# Mutational analysis of a minibinder against a fungal SnoaL-like protein

The target was a SnoaL-like domain-containing protein from Hypocreales, possibly one domain of it: MSALSQAIKDTTKGFLKSYVDASLAKNPQLLSDYLSQDCVRFIGPQSYLQSVGAPADFSMNNTEYESHFGKMEFYTFHTHEIHDLTIDTENLKAAARSDLTGTFIDGKKLSRTFVWFLDFNDDGTKIIKTYQHNDSEEGRNFQATIRTYKEAKNQAEVV

The starting design was a 72-residue minibinder: MSDEEDFTEEELEELEEEYEKMVEMVKRSLENSSGSPEEAEEKFREFLDFLDSLSLKELEKYVKDFLDILFV

Folding the sequences together gives this model.
Amino acid sequence: MSALSQAIKDTTKGFLKSYVDASLAKNPQLLSDYLSQDCVRFIGPQSYLQSVGAPADFSMNNTEYESHFGKMEFYTFHTHEIHDLTIDTENLKAAARSDLTGTFIDGKKLSRTFVWFLDFNDDGTKIIKTYQHNDSEEGRNFQATIRTYKEAKNQAEVV
Amino acid sequence: MSDEEDFTEEELEELEEEYEKMVEMVKRSLENSSGSPEEAEEKFREFLDFLDSLSLKELEKYVKDFLDILFV
Repeated sequence: MSALSQAIKDTTKGFLKSYVDASLAKNPQLLSDYLSQDCVRFIGPQSYLQSVGAPADFSMNNTEYESHFGKMEFYTFHTHEIHDLTIDTENLKAAARSDLTGTFIDGKKLSRTFVWFLDFNDDGTKIIKTYQHNDSEEGRNFQATIRTYKEAKNQAEVV
Repeated sequence: MSDEEDFTEEELEELEEEYEKMVEMVKRSLENSSGSPEEAEEKFREFLDFLDSLSLKELEKYVKDFLDILFV
């Protein structure tokens, strides 16, 4: 394995693990440790974006992505396993499947599956573009579950 | 019939913060994806017109749903 290929592999693994690290530390800034400052983040599929009325080529910067994780108060991520990693050193890209696992605050299991397409800087140490492909049903269920916890918290605070 | 628009001051402040956050994200995204500044401005105006068509309750739901899609 070339030095560039090894760097891309290490950076990809670090980026995906950063979800676990961020949730354990309750610090969403850790999600950007392996990203360049000018990284552009995309999410899909298109039907997932359309379900919330987002523009077709919607993208985020690092600060915007971090801010939406907020306090990470309703769950903890435990593992983020990578599968089928494919590295293209000529074009500075990688693709992978991943499985994110965790536990919601009430003990329910959390499971998300993703496909990633990642672009790298010249030495493979930073990601400059992400495409995160979601399973739309998992995404909707995750959001619905989080909303029940937010609603329960709001009612407890009124009482 | 007045109940649907009845938000506390705290709820309105939170909605305003989230609304402005969403609007800035969309503006930046359109600037990045459009072929010219004129195209980006036109699409952004269309987005704002859409938001202006929503009731306050509909806007709150839209903003919260939009921001939640960015999770994980």

The site comprised a target loop (G53 to N61), the helices on either side, nearby strands and a later helix bearing Q143 and R147. Binder helix 1 lay along the loop and target E64 and H68. Binder helix 3 met target Y48, V52, F58 and R147, and the binder's last residue, V72, sat among aromatic side chains. All structures and binding effects described here were computed, not measured. Mutations always refer to the binder, and each variant was built on and compared with the running best, initially the starting design.

1. K21D with R28G was predicted to be tolerated, and the running best was unchanged. In helix 1, K21 had hydrogen-bonded to target S67 and rested against H68, while R28 had formed a salt bridge with target E64. Neither replacement kept a steady contact, suggesting that these interactions contributed little.

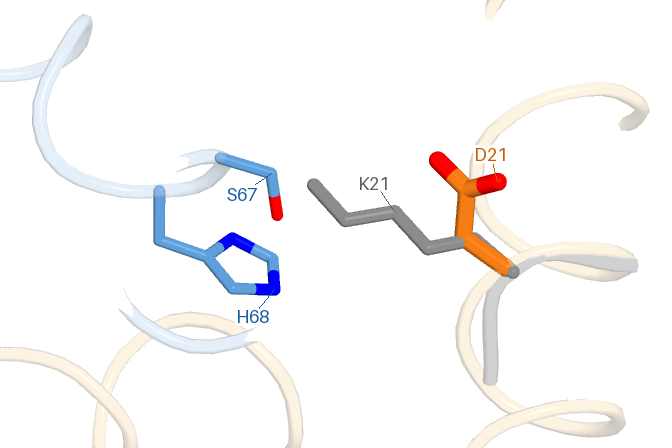
K21D is shown near target S67 and H68, with the old side chain gray, the new one orange and target residues blue. In every panel, a dashed line is a polar contact in that particular model; the text goes by what most predictions agree on, which may be fewer bonds.

2. M25L, S33N and F66I together scored below the running best. M25 in helix 1 had packed against target F58, M60, E64 and H68, S33 had grazed target D57, and F66 in helix 3 had covered target A54 and F58. The variant could not be placed reliably on the target, so contacts offered no explanation.

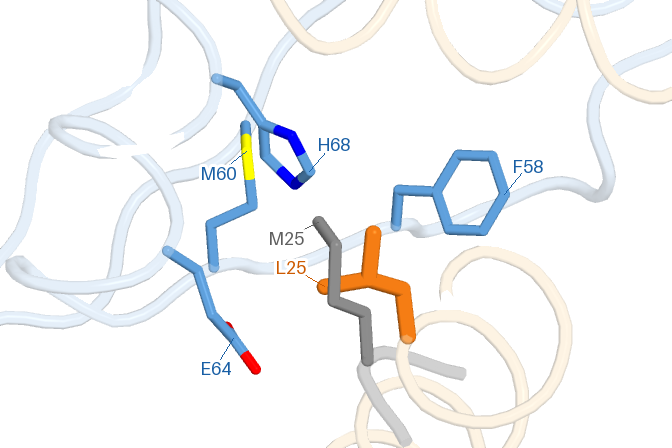
M25L is shown with target F58, M60, E64 and H68.

3. F66Y with V72A was predicted to be severely damaging and gave no dependable binding geometry. Tyrosine added a hydroxyl at a nonpolar contact, and alanine shortened the side chain that had nestled among target Y19, F69, F77 and F114. Either could have been responsible.

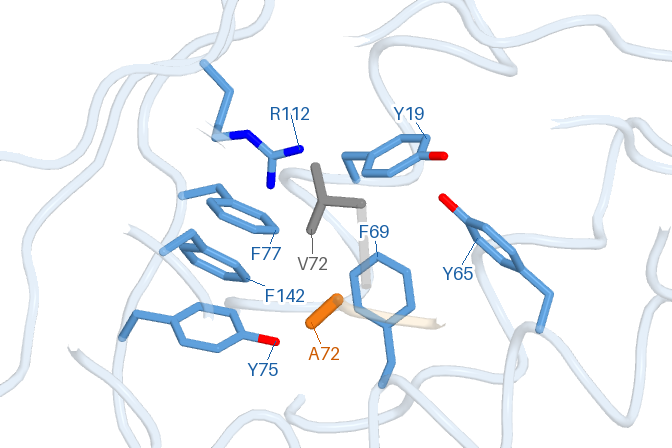
V72A is shown with target residues including Y19, F69 and F77.

4. V26T, R28L and I69N scored about level with the running best and were not retained. T26 preserved valine's contact with target P55, while L28 lost the salt bridge to target E64. In helix 3, N69 gave up isoleucine's packing on target Y48 but kept V52 and hydrogen-bonded to R147. Gains and losses, including several elsewhere, may have cancelled.

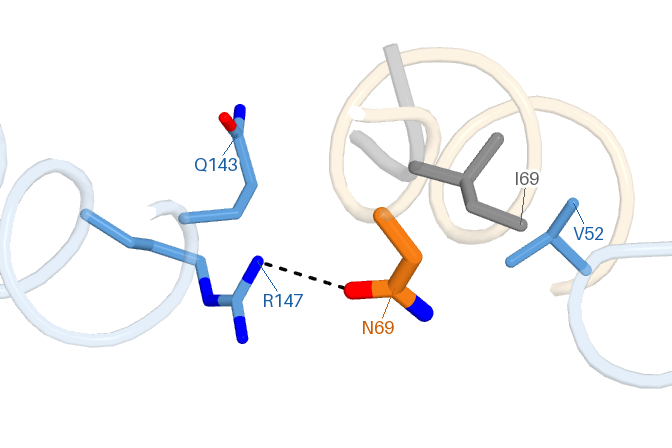
I69N is shown with target V52, Q143 and R147, with the old binder laid onto the new pose.

5. The variant carrying F66Y, I69L and V72T was far less likely to bind, by the model, and its placement was uncertain. All three mutations altered nonpolar contacts, with I69L reshaping the one at target Y48 and V52. F66Y had now appeared in two large setbacks, but both also changed V72, leaving the cause unresolved.

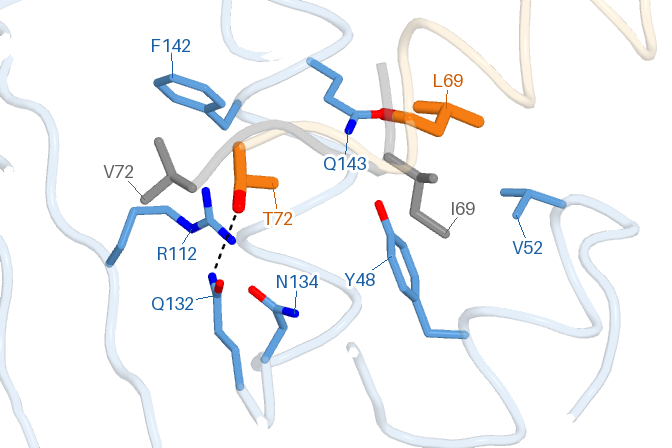
V72T and I69L are shown with target residues including Y48, V52, R112 and F142.

6. N32R, K43R and D68E were predicted to be advantageous and became the running best. N32 in helix 1 had only brushed target S59. R32 hydrogen-bonded to that residue's side chain and backbone, packed against target V40 and M60, and formed a salt bridge with E64. R43 gave helix 2 a new salt bridge to target D57. E68 retained aspartate's contacts with target Q143 and R147 but lost K150. The long arginines plausibly helped by reaching acidic partners, although no mutation was tested alone.

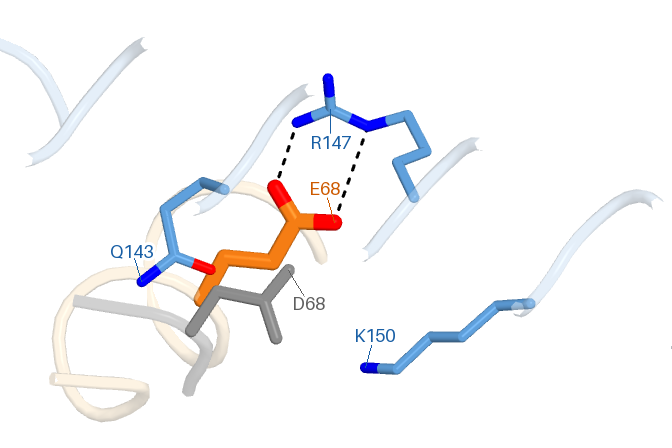
D68E is shown with target Q143, R147 and K150.

7. F66V with V72W scored below the new running best. V66 lost phenylalanine's packing on target A54 and F58 and scarcely reached V52. W72 kept valine's contact with target F114 but exchanged F69 for R112. Extra bulk at the terminus apparently did not make up for the smaller side chain in helix 3.

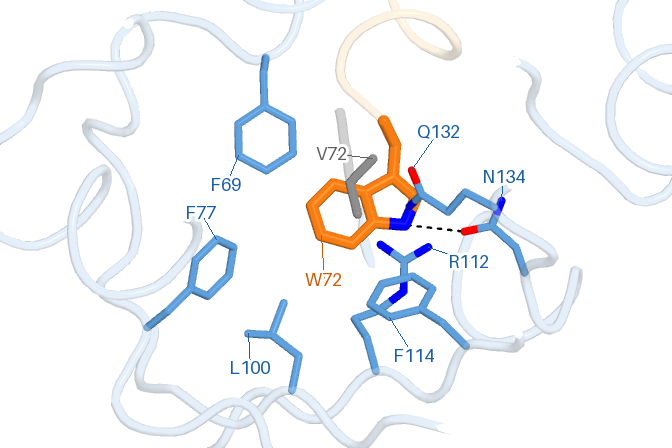
V72W is shown with target residues including F69, F77, R112 and F114.

8. K21I with E68K was predicted to be damaging. I21 lost lysine's contact with target H68. K68 kept the backbone hydrogen bond to target Q143, but lost the R147 salt bridge and brought a positive charge near target K150. Since an earlier loss of K21 contacts had been tolerated, charge reversal beside this basic patch was the likelier cause.

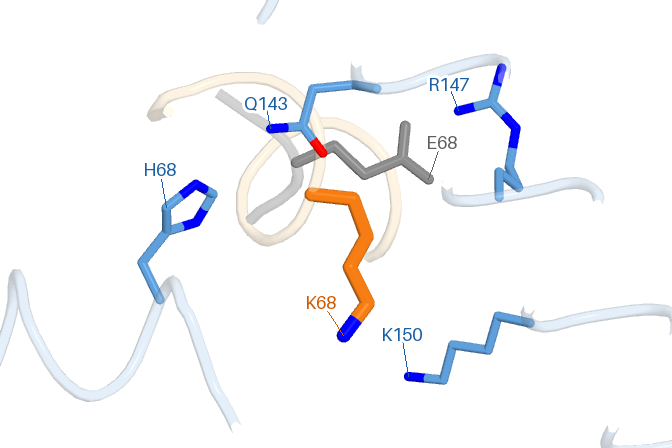
E68K is shown with target H68, Q143, R147 and K150.

9. With M25R and L67W, binding was less likely, by the model. R25 gained hydrogen bonds to target S67 and the E64 backbone, but lost methionine's packing on M60 and H68. In helix 3, W67 made only glancing contact with target H68, which leucine had packed against. The new polar bonds seemed a poor exchange for close packing.

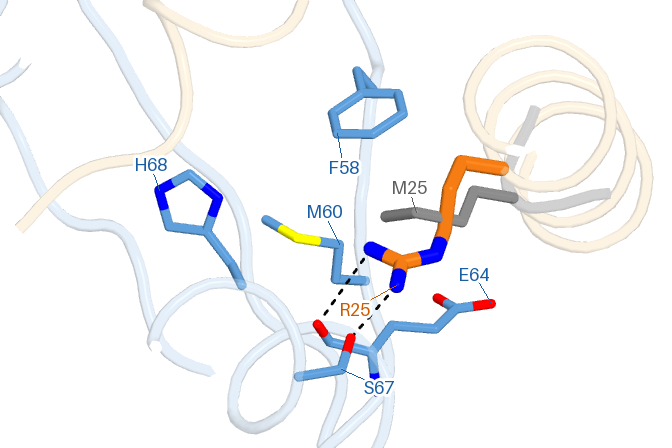
M25R is shown with target F58, M60, E64, S67 and H68.

10. S29D with F71L scored far below the running best, and no trustworthy complex emerged. S29 in helix 1 had lain against target F58 and hydrogen-bonded to the S59 backbone, a close fit that might not accommodate a carboxylate. F71 in the binder's tail had contacted target H68, F69 and Q143. This variant could not separate the two effects.

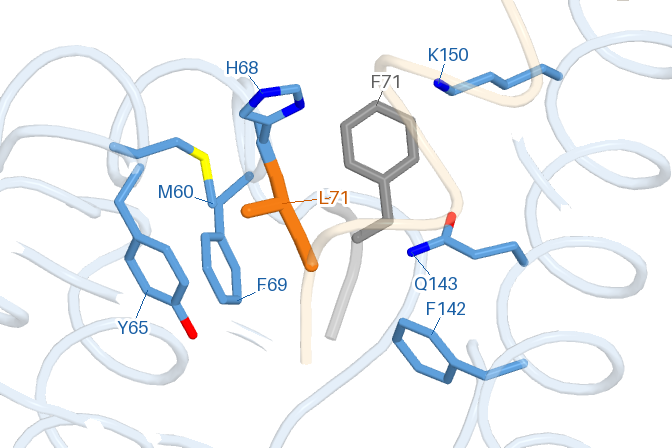
F71L is shown with target residues including H68, F69, F142 and Q143.

11. M25G, R32Q and R43L were predicted to be strongly damaging. Glycine removed nearly all of methionine's packing and may have loosened helix 1. Q32 kept only a hydrogen bond to target S59, and L43 made no lasting contact. The salt bridges to target E64 and D57 both disappeared, consistent with a role for the two arginines.

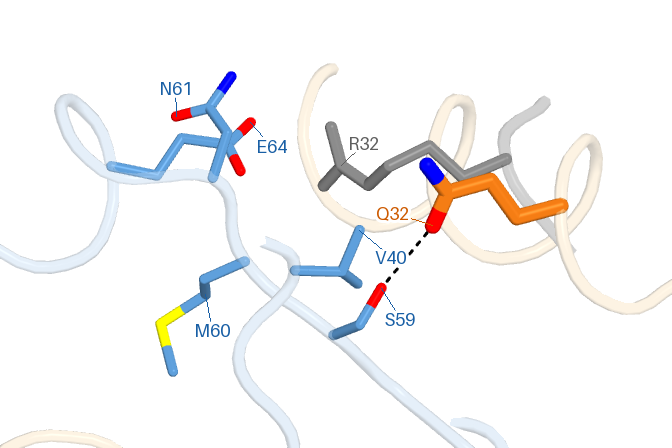
R32Q is shown with target V40, S59, M60, N61 and E64.

12. M25L with S33N scored above the running best and replaced it. L25 packed against target F58 and E64, a narrower footprint than methionine's. S33 had by now been hydrogen-bonding to target D57, whereas N33 bonded to both the D57 backbone and S59 and also packed on target F42. The amide's hold on the loop was a plausible source of the gain. Variant 2 had contained the same pair, but with F66I and without the variant 6 mutations.

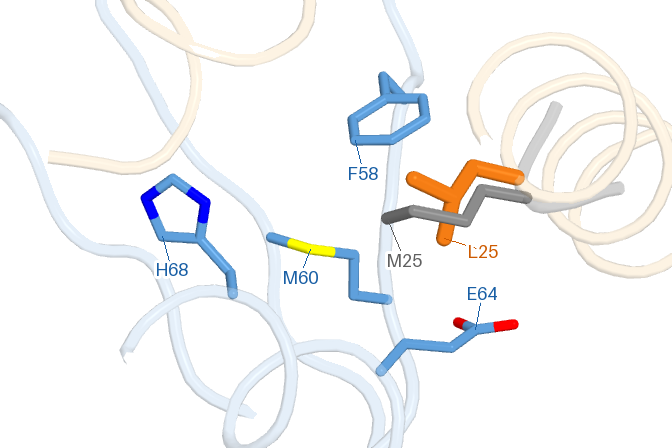
M25L is shown with target F58, M60, E64 and H68.

13. E60R, F66I and V72Q were predicted to be tolerated, leaving the running best in place. Binder position 60 in helix 3 stayed clear of the target. I66 kept target A54 and traded F58 for V52. Q72 lost valine's packing on target F142 but hydrogen-bonded to Y48, R112 and Q132, suggesting that the terminal site could also accept polar contacts.

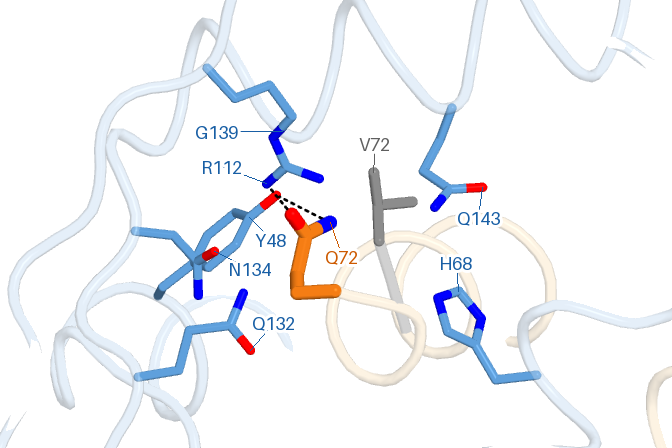
V72Q is shown with target residues including Y48, R112 and Q132.

14. L25K with L67Y made binding less likely, by the model. K25 hydrogen-bonded to target S67 and H68 but lost leucine's contact with F58. Y67 packed on target H68, which L67 had only skimmed in this background. As in variant 9, the result suggested that position 25 was better left nonpolar, though position 67 became aromatic both times.

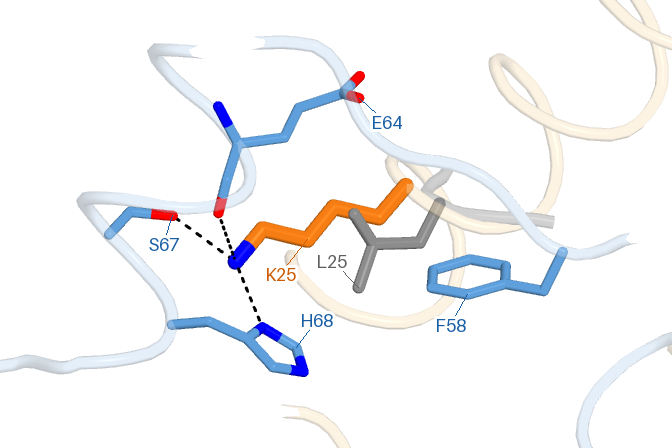
L25K is shown with target F58, E64, S67 and H68.

15. K21E with R43K scored below the running best. E21 gained packing and a hydrogen bond at target H68, where lysine had merely approached S67. K43 kept its positive charge but not arginine's salt bridge to target D57, and binder L30 and N33 lost packing on the same loop. Arginine's longer reach and broader charged group may have mattered.

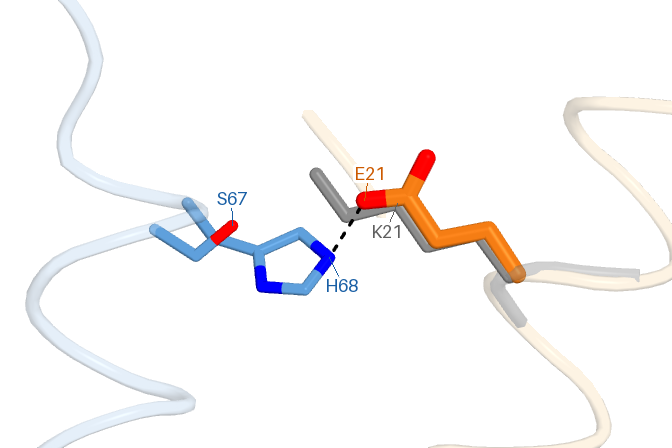
K21E is shown with target S67 and H68.

16. L30F with F71L was predicted to be advantageous and was adopted as the running best. F30 in helix 1 kept leucine's contact with target P55, now through a ring well suited to stacking on proline. F71 had packed only on target H68 in this background, while L71 also reached the nonpolar F142 and I146. Binder L25, F66 and L67 gained contacts as well. In hindsight, S29D was the more probable liability in variant 10, although the backgrounds differed.

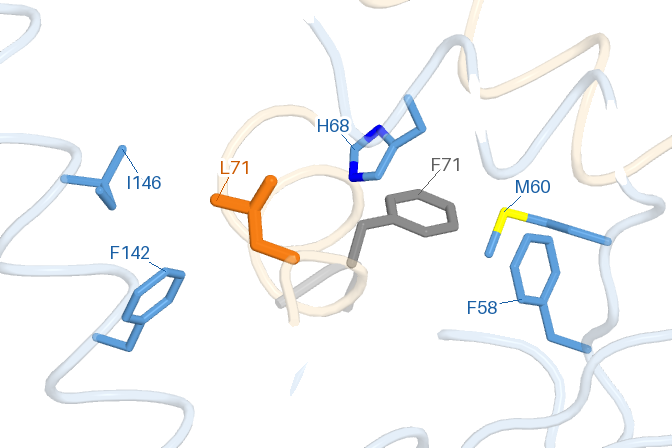
F71L is shown with target F58, M60, H68, F142 and I146.

17. K64R, L71N and V72Q were predicted to be damaging and were not kept. In helix 3, R64 pressed a like charge against target R147, which lysine had hardly touched. N71 replaced leucine's packing with marginal contacts. Q72 hydrogen-bonded to target Y48 and R112 but lost valine's contacts with F69, F77 and F114. Because V72Q had been tolerated in variant 13, repulsion and the loss of L71 were the stronger suspects.

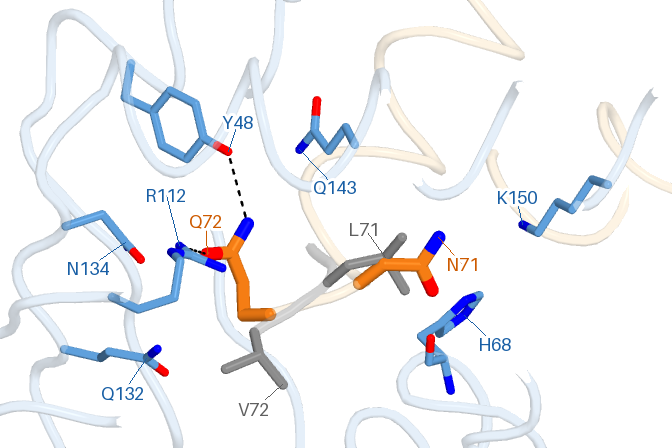
V72Q and L71N are shown with target residues including Y48, H68, R112 and Q143.

The best design overall was variant 16, carrying M25L, L30F, N32R, S33N, K43R, D68E and F71L. It scored far above the starting design, and its interface was predicted with confidence. Its sequence was: MSDEEDFTEEELEELEEEYEKMVELVKRSFERNSGSPEEAEERFREFLDFLDSLSLKELEKYVKDFLEILLV

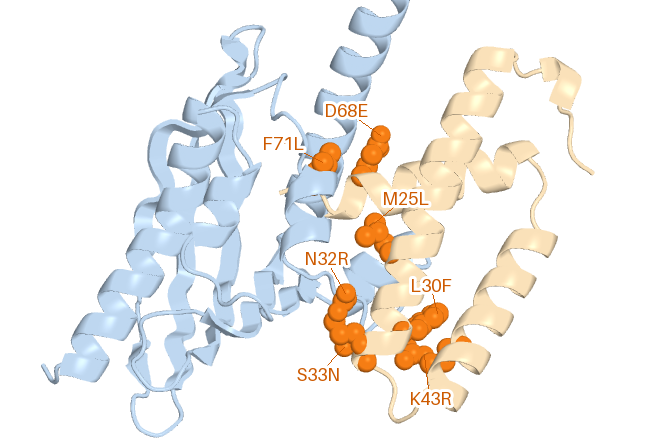
The final complex is shown with the target pale blue, the binder pale orange and side chains that differ from the start as orange spheres.

Because every variant combined mutations, preferences at single positions remained inferences. The predictions favored a nonpolar core, with binder L25, F66 and L70 around target F58, F30 on target P55, and I69 against target Y48, L49 and V52. In the tail, they favored L71 against target H68, F142 and I146, with V72 among target F69, F77 and F114. Glutamine was tolerated at position 72 in one combination.

Around this core, the model favored a small serine at binder position 29 and asparagine at 33 to hydrogen-bond with the target loop. It also favored arginines at 32 and 43 to pair with target E64 and D57, while acidic residues at 65 and 68 faced target R147. The predictions argued against positive charge pushed toward target R147 and K150, and against glycine or basic residues at binder position 25. Aspartate at 29, tyrosine or valine at 66, large aromatics at 67, asparagine at 71, and alanine, threonine or tryptophan at 72 appeared only in lower-scoring variants.